The target is a TRAM domain-containing protein from Verrucomicrobiales.

Target sequence: MMEIADRIETVAVIRRVLSPRTCHAVLPNGKEVFGTIGKRQPDFPLHEGASVRIRMHVADFSYGEMLEAA

Starting nanobody, numbered sequentially along the chain: QVQLQESGGGLVQPGGSLRLSCAASGFTSSFKAMYWVRQAPGEGREWVSVITIGDGDTYYADSVKGRFTIARDNVKNTLYLLMDSLKSDDTAVYYCAAVSPDYATRSLVTHWGQGTQVTVSS

Predicted complex (target, then binder):
């Protein structure tokens, strides 16, 4: 069960697609993050330059779960 | 034991400003991040802003970008939230939080303050 208080959601821009479910993306502050589509989520297309909504734990902004196309 | 104490809340008119403070005491050296969360009456909790410890990177919710600024004073172990251009839907209890690792359980622990009320009303 996710605790919303220790998770953040923001929009990131895909920099490089690594697989159908993984990418490097750039956060609004310019930092790069490794993004994954979660195992239980429907796939959605990943394209360089596209925006995605990503959820990250406040203790580690190096990776996140991509929730949907933004 | 970690203690977080918020202050600086109050009643302000739309367009006004407030600065919230969160004094941290106890074992604070292992914090990975500190952040603000708010809860309006009848609403779920909403993250507001995060600052990472070490790198000092900042993150803001879309609803507050360009209006709020998070900052930390490393010497005083105090977290700030500067709120400008306040709107009525910023009315909420604002909580300070910090996250640290618990190496014994290999998990993360979140520490919470008691909250400070911000009311934006004409």
């Amino acid at each position: 069960m996710m605790e919303i208080a220790d998770r953040i959601e923001t929009v990131a821009v895909i920099r490089r697609v690594l697989s159908p479910r993984t990418c490097h993306a750039v956060l609004p502050n310019g930092k790069e993050v490794f993004g994954t589509i979660g195992k239980r989520q429907p796939d959605f297309p990943l394209h360089e330059g596209a925006s995605v909504r990503i959820r990250m734990h406040v203790a580690d902004f190096s990776y996140g779960e991509m929730l949907e196309a933004a | 034991q970690v203690q977080l104490q918020e202050s600086g809340g109050g009643l302000v008119q739309p367009g006004g400003s407030l600065r919230l403070s969160c004094a941290a005491s106890g074992f604070t050296s292992s914090f990975k991040a500190m952040y603000w969360v708010r809860q309006a009456p009848g609403e779920g909790r909403e993250w507001v802003s995060v600052i990472t410890i070490g790198d000092g990177d900042t993150y803001y919710a879309d609803s507050v970008k360009g209006r709020f600024t998070i900052a930390r004073d490393n010497v005083k172990n105090t977290l700030y939230l500067l709120m400008d251009s306040l709107k009525s839907d910023d009315t909420a209890v604002y909580y300070c939080a910090a996250v640290s690792p618990d190496y014994a359980t290999r998990s993360l622990v979140t520490h919470w303050g008691q909250g400070t009320q911000v009311t934006v009303s004409s």

Every structure and binding effect here is computed, not measured.

Round 1 tries V50F in the binder's CDR2. The starting design has no reliable pose, so the valine's partners are unknown. The mutant ranks lower, and it cannot be placed with confidence either.

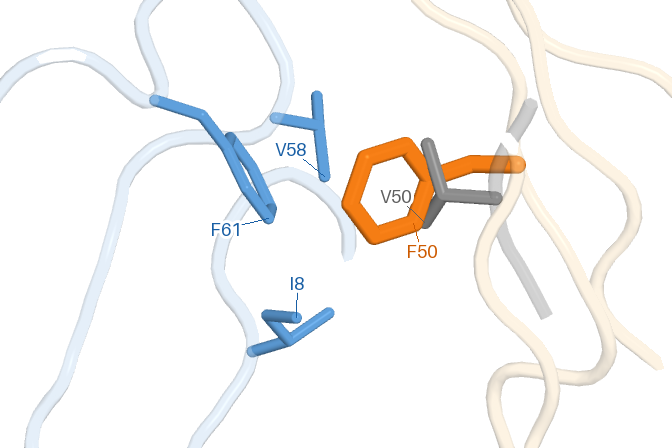
V50F, with the old side chain in gray, the new one in orange, and target residues I8, V58 and F61 in blue. Each close-up shows one of several predicted models, with close polar atoms joined by dashes; the text follows the consensus of the predictions, so the two can differ.

Round 2 makes A33L in CDR1, again with no dependable contacts to start from. The predicted effect is negative. The pose stays uncertain, leaving no structural explanation.

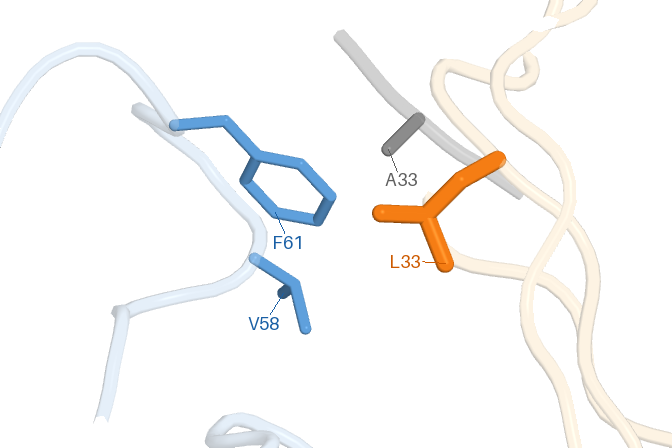
A33L with target residues V58 and F61.

Round 3 gives the same alanine a long, positively charged replacement, A33R. This is predicted to bind worse. No trustworthy pose emerges, though two losses with larger residues may mean that space is limited.

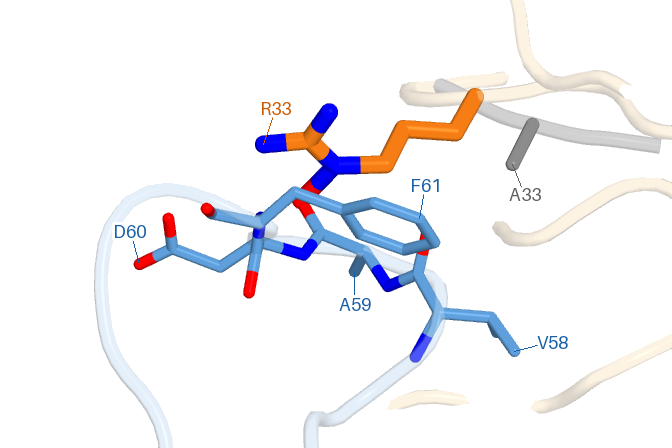
A33R with target residues V58, A59, D60 and F61.

Round 4 returns to the CDR2 valine with V50W, which is inferior by the score. The placement remains doubtful, so all we can say is that neither aromatic helps in this background.

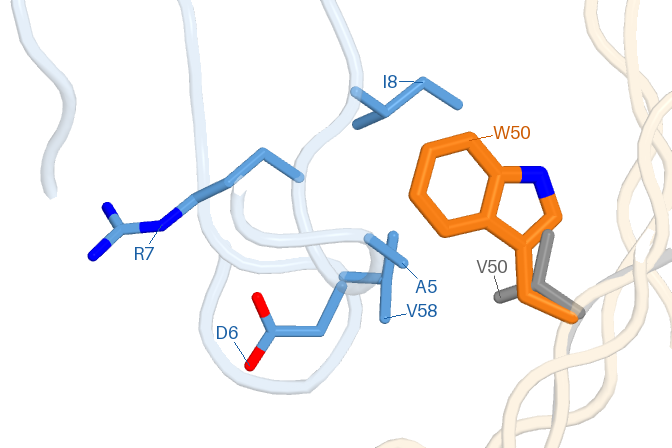
V50W, with the old binder laid onto the new pose, and target residues A5 to I8 and V58.

Round 5 tests T52M, replacing a CDR2 threonine whose partners are likewise unknown. The mutation is expected to reduce affinity. There is no credible pose to interpret, and the starting design remains the incumbent.

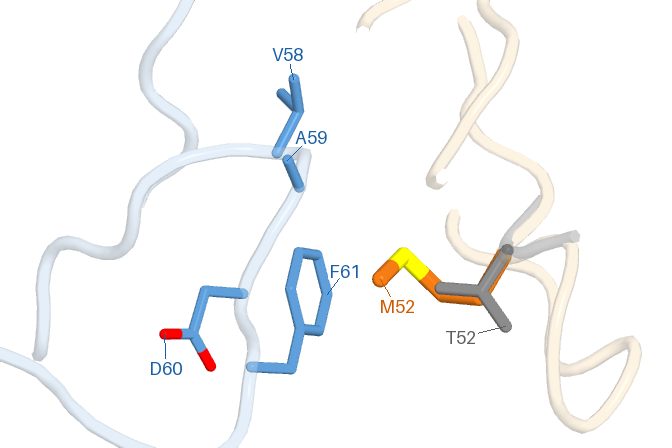
T52M with target residues V58 to F61.

Round 6 swaps a CDR2 tyrosine, also without assignable contacts, through Y59L. It ranks far higher and becomes the incumbent. The complex now has a confident pose, with binder L59 resting against target L27, P28, N29 and F61. A compact hydrophobic side chain probably fits this largely nonpolar patch better than a long phenolic one.

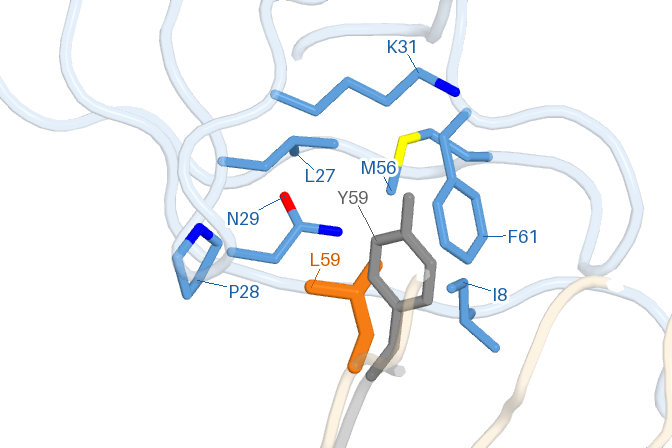
Y59L with target residues including L27, P28, N29 and F61.

Round 7 adds T52E to that design, where the threonine contacts target F61. The ranking is essentially unchanged, so threonine stays. Glutamate touches target A59 and F61 and hydrogen bonds to the backbone of D60 and F61. Those bonds may be offset by the cost of partly burying a negative charge beside the target's acidic D60.

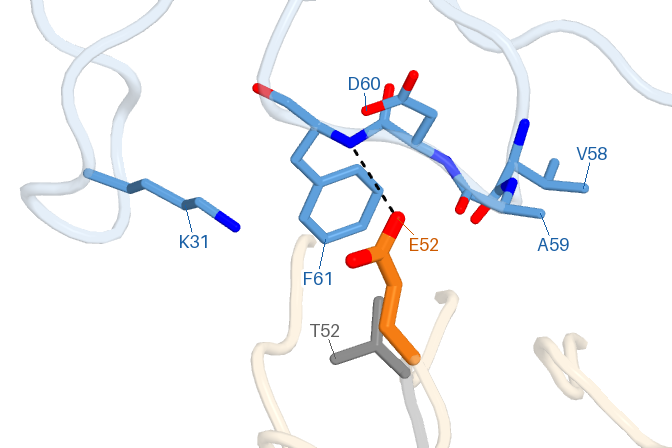
T52E with target residues K31 and V58 to F61.

Round 8 moves to CDR3 with T110K, replacing a threonine that only grazes target D6. The mutation is expected to enhance affinity and is carried forward. Lysine forms a salt bridge with target E3, hydrogen bonds to the I4 backbone and lies against D6. Its reach and positive charge appear to suit this acidic stretch. Elsewhere, binder A33, Y35 and L59 gain contacts with target V58, I4 and I8, respectively.

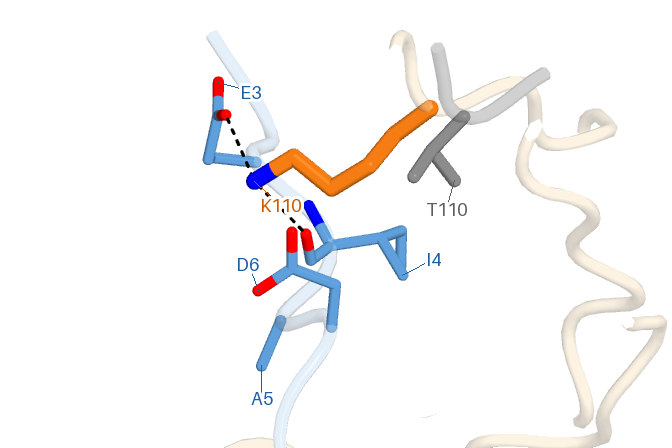
T110K with target residues E3, I4, A5 and D6.

Round 9 tries D57Y in CDR2, where the aspartate makes a salt bridge with target K31 and touches F61. The predicted effect is negative. Tyrosine contacts target L27, K31 and F61 and hydrogen bonds to the P28 backbone, while binder K110 gains a salt bridge with target D6. That apparently does not repay the lost charge pair with K31, along with the contacts that binder A33 and Y35 give up.

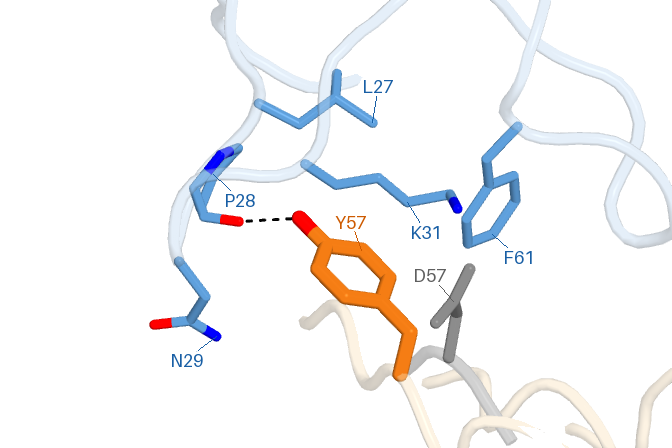
D57Y with target residues L27, P28, N29, K31 and F61.

Round 10 makes Y35I in CDR1. The tyrosine sits against target I4, A5 and V58 and hydrogen bonds to the A5 backbone. The mutant is predicted to bind far worse. Isoleucine still reaches A5 and V58 but loses I4 and the hydrogen bond, and binder V50 and Y95 also shed contacts. Hydrophobicity alone seems a poor substitute for a long ring with a polar tip.

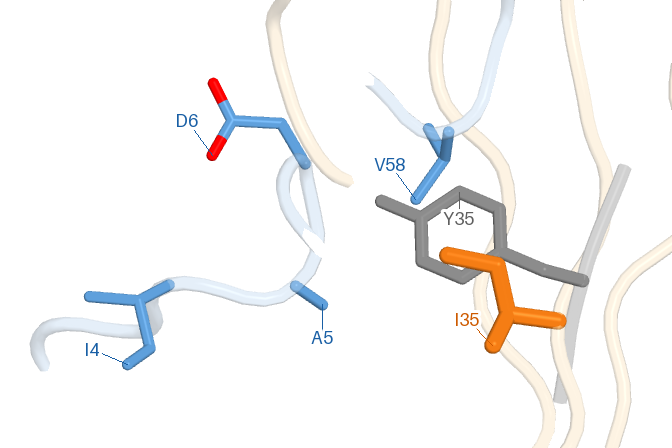
Y35I with target residues I4, A5, D6 and V58.

Round 11 tests K110M, replacing the lysine that engages target E3, I4 and D6. It ranks far lower. Methionine lies against target A5 and D6, with neither the salt bridge nor the backbone hydrogen bond. Since the two side chains are broadly similar in size, lysine's charged amino group is probably what matters.

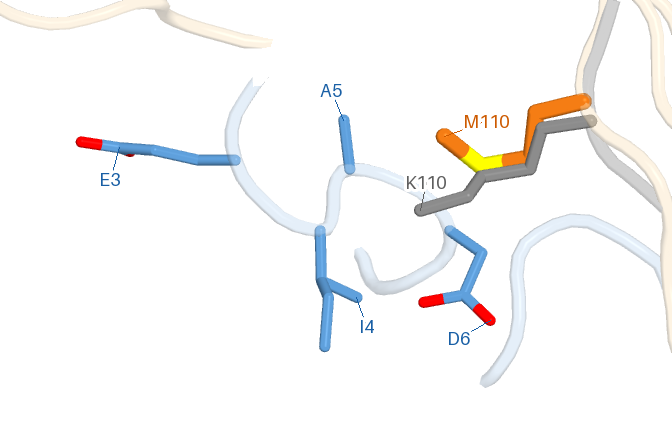
K110M with target residues E3 to D6.

Round 12 introduces T52Q at the threonine touching target F61. The result is superior by the score and takes over as incumbent, keeping Y59L and T110K. Glutamine hydrogen bonds to the backbone of target V58 and contacts A59 and F61, although binder A33 loses touch with A59. A neutral amide plausibly satisfies this loop's backbone without bringing extra negative charge near target D60.

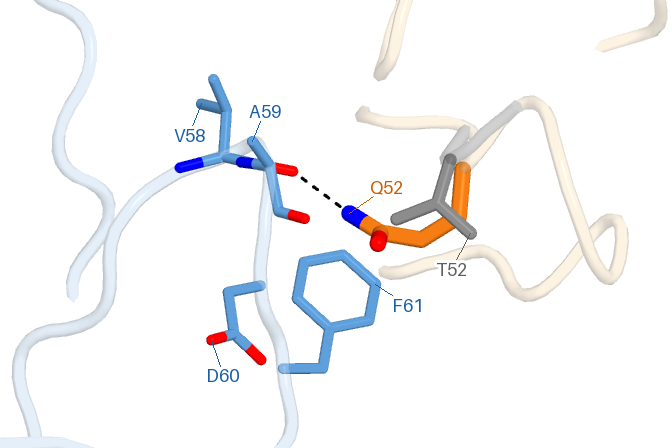
T52Q with target residues V58, A59, D60 and F61.

Round 13 is the reversion L59Y. In the incumbent, the leucine nestles among target I8, L27, P28, N29 and F61. The predicted effect is strongly negative. Tyrosine retains only N29 and F61, and binder W47 and V50 lose packing against target E9 and I8, respectively. As round 6 suggested, the larger ring seems to seat poorly here.

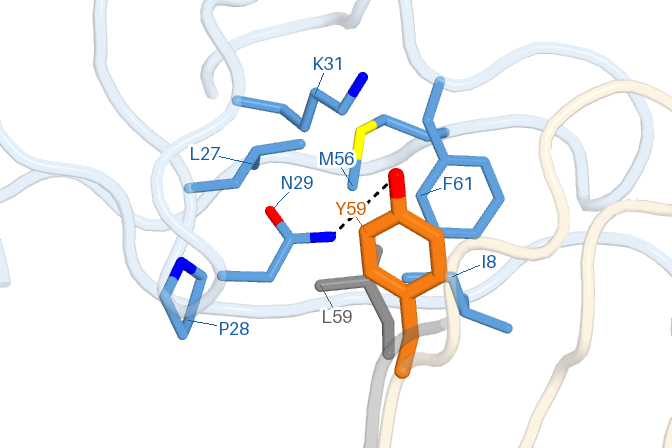
L59Y with target residues including I8, L27, P28, N29 and F61.

Round 14 tries L108Q in CDR3, where the leucine leans on target H57. The two designs rank about level, and the incumbent stands. Glutamine makes the same contact, suggesting that this position does not depend on a hydrophobic side chain.

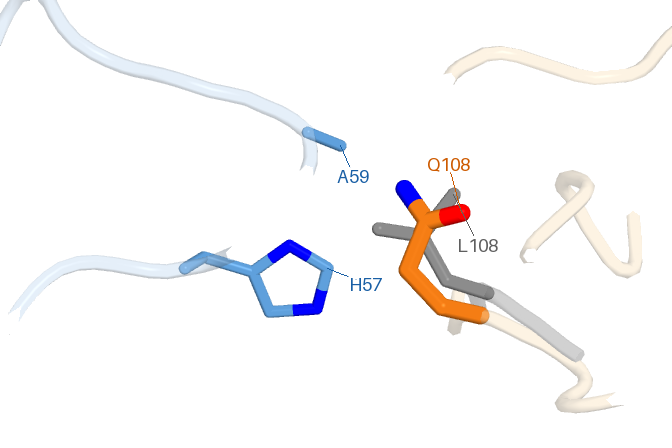
L108Q with target residues H57 and A59.

Round 15 makes L59E, putting an acid where leucine meets target I8, L27, P28, N29 and F61. This is expected to reduce affinity sharply. Glutamate keeps most of those partners and adds a hydrogen bond to the N29 backbone, but loses L27. Stripping water from a carboxylate in such nonpolar surroundings likely costs much more than the bond returns.

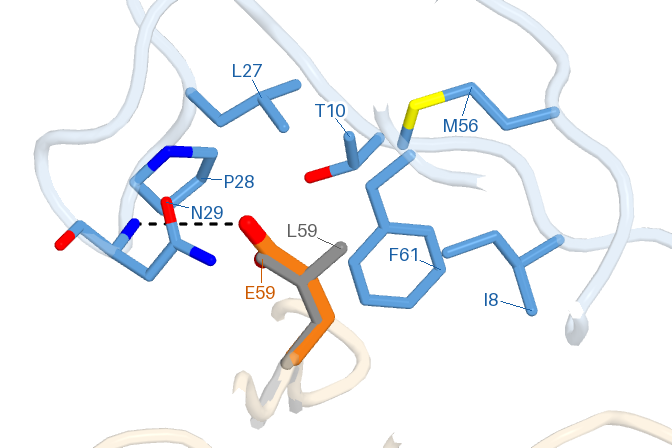
L59E with target residues including I8, L27, P28, N29 and F61.

Round 16 tests V99H in CDR3, at a valine contacting target H57 and V58. By the score, it is greatly inferior. Histidine holds both contacts and reaches target D6, but binder A33 separates from target V58 and binder L108 from target H57. The larger, more polar ring may disturb its neighbors' packing.

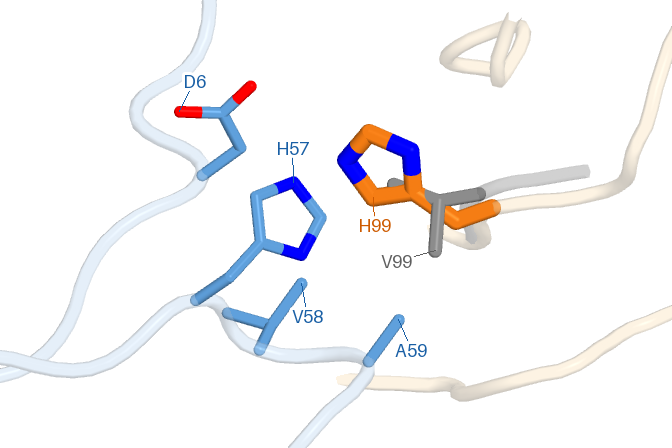
V99H with target residues D6, H57, V58 and A59.

Round 17 makes Q52W, replacing the glutamine that bonds to the target's V58 backbone and touches A59 and F61. The mutant ranks far lower. A hydrogen bond to V58 survives, and tryptophan contacts target I8, K31 and F61, while binder D55 gains a salt bridge with K31. However, binder A33, Y35 and V50 lose their contacts with target V58, I4 and I8, respectively. The indole's bulk probably shifts the interface, so the V58 bond alone is not enough.

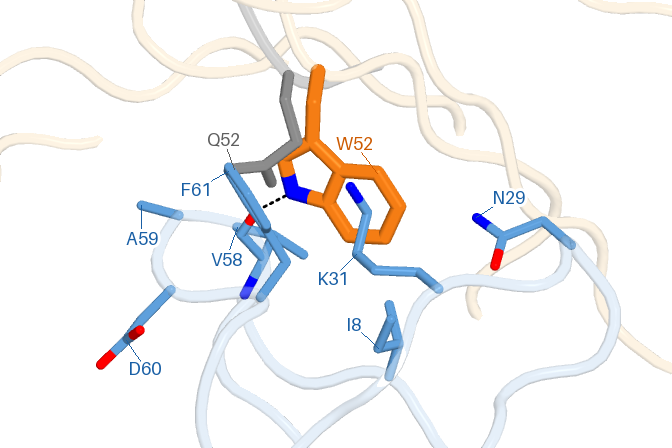
Q52W with target residues including I8, K31, V58 and F61.

Round 18 changes that same glutamine, with its target partners V58, A59 and F61, through Q52E. It is predicted to bind worse. Glutamate bonds to the backbone of target D60 and F61 instead of V58 and no longer touches A59. Although nearly identical in shape, a carboxylate cannot donate a hydrogen bond as the amide can. That difference and the nearby D60 charge plausibly explain why glutamate matches threonine in round 7 but trails glutamine here.

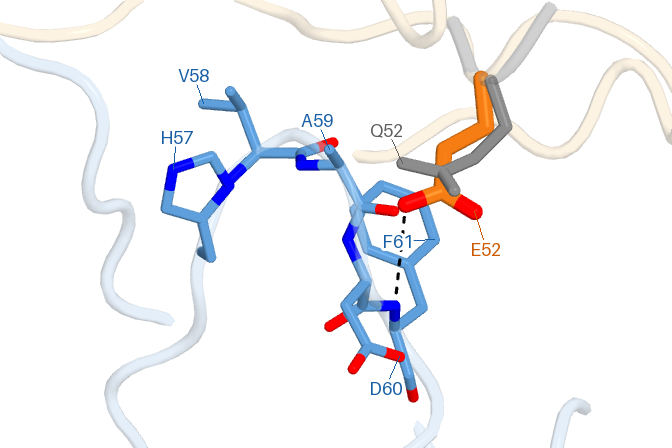
Q52E with target residues H57 to F61.

The best design overall is the round 12 incumbent, which carries T52Q, Y59L and T110K. It ranks far higher than the start and has a confidently predicted interface.

Its sequence: QVQLQESGGGLVQPGGSLRLSCAASGFTSSFKAMYWVRQAPGEGREWVSVIQIGDGDTLYADSVKGRFTIARDNVKNTLYLLMDSLKSDDTAVYYCAAVSPDYATRSLVKHWGQGTQVTVSS

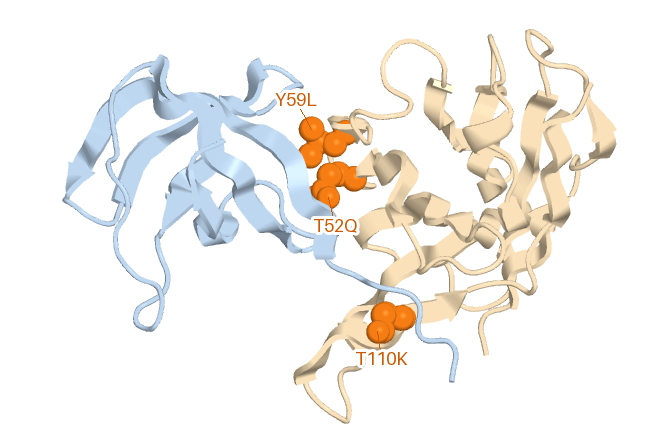
The whole final complex, with the target in pale blue, the binder in pale orange and the side chains that differ from the start as orange spheres.

For this target, the predictions favor a compact hydrophobe, leucine, at binder position 59, facing target I8, L27, P28 and F61. They favor complementary charges, with binder K110 against target E3 and binder D57 against target K31. They also favor neutral side chains that hydrogen bond to the target backbone, Y35 to target A5 and Q52 to target V58.

Small nonpolar residues at binder positions 33, 50 and 99 surround target V58, though the evidence against enlarging 33 and 50 comes only from uncertain poses. Binder framework residues V37, R45, Y95 and W112 cover target M2 to I4, and W47 meets target I8 and E9, but none of these is tested by mutation. Binder position 108 tolerates glutamine.

The predictions argue against bulky rings at binder positions 52, 59 and 99, an acid in place of L59 or Q52, isoleucine at 35, and removing the charge at 57 or 110. They prefer side chains that fit the local space and polarity, even over ones that reach additional target residues.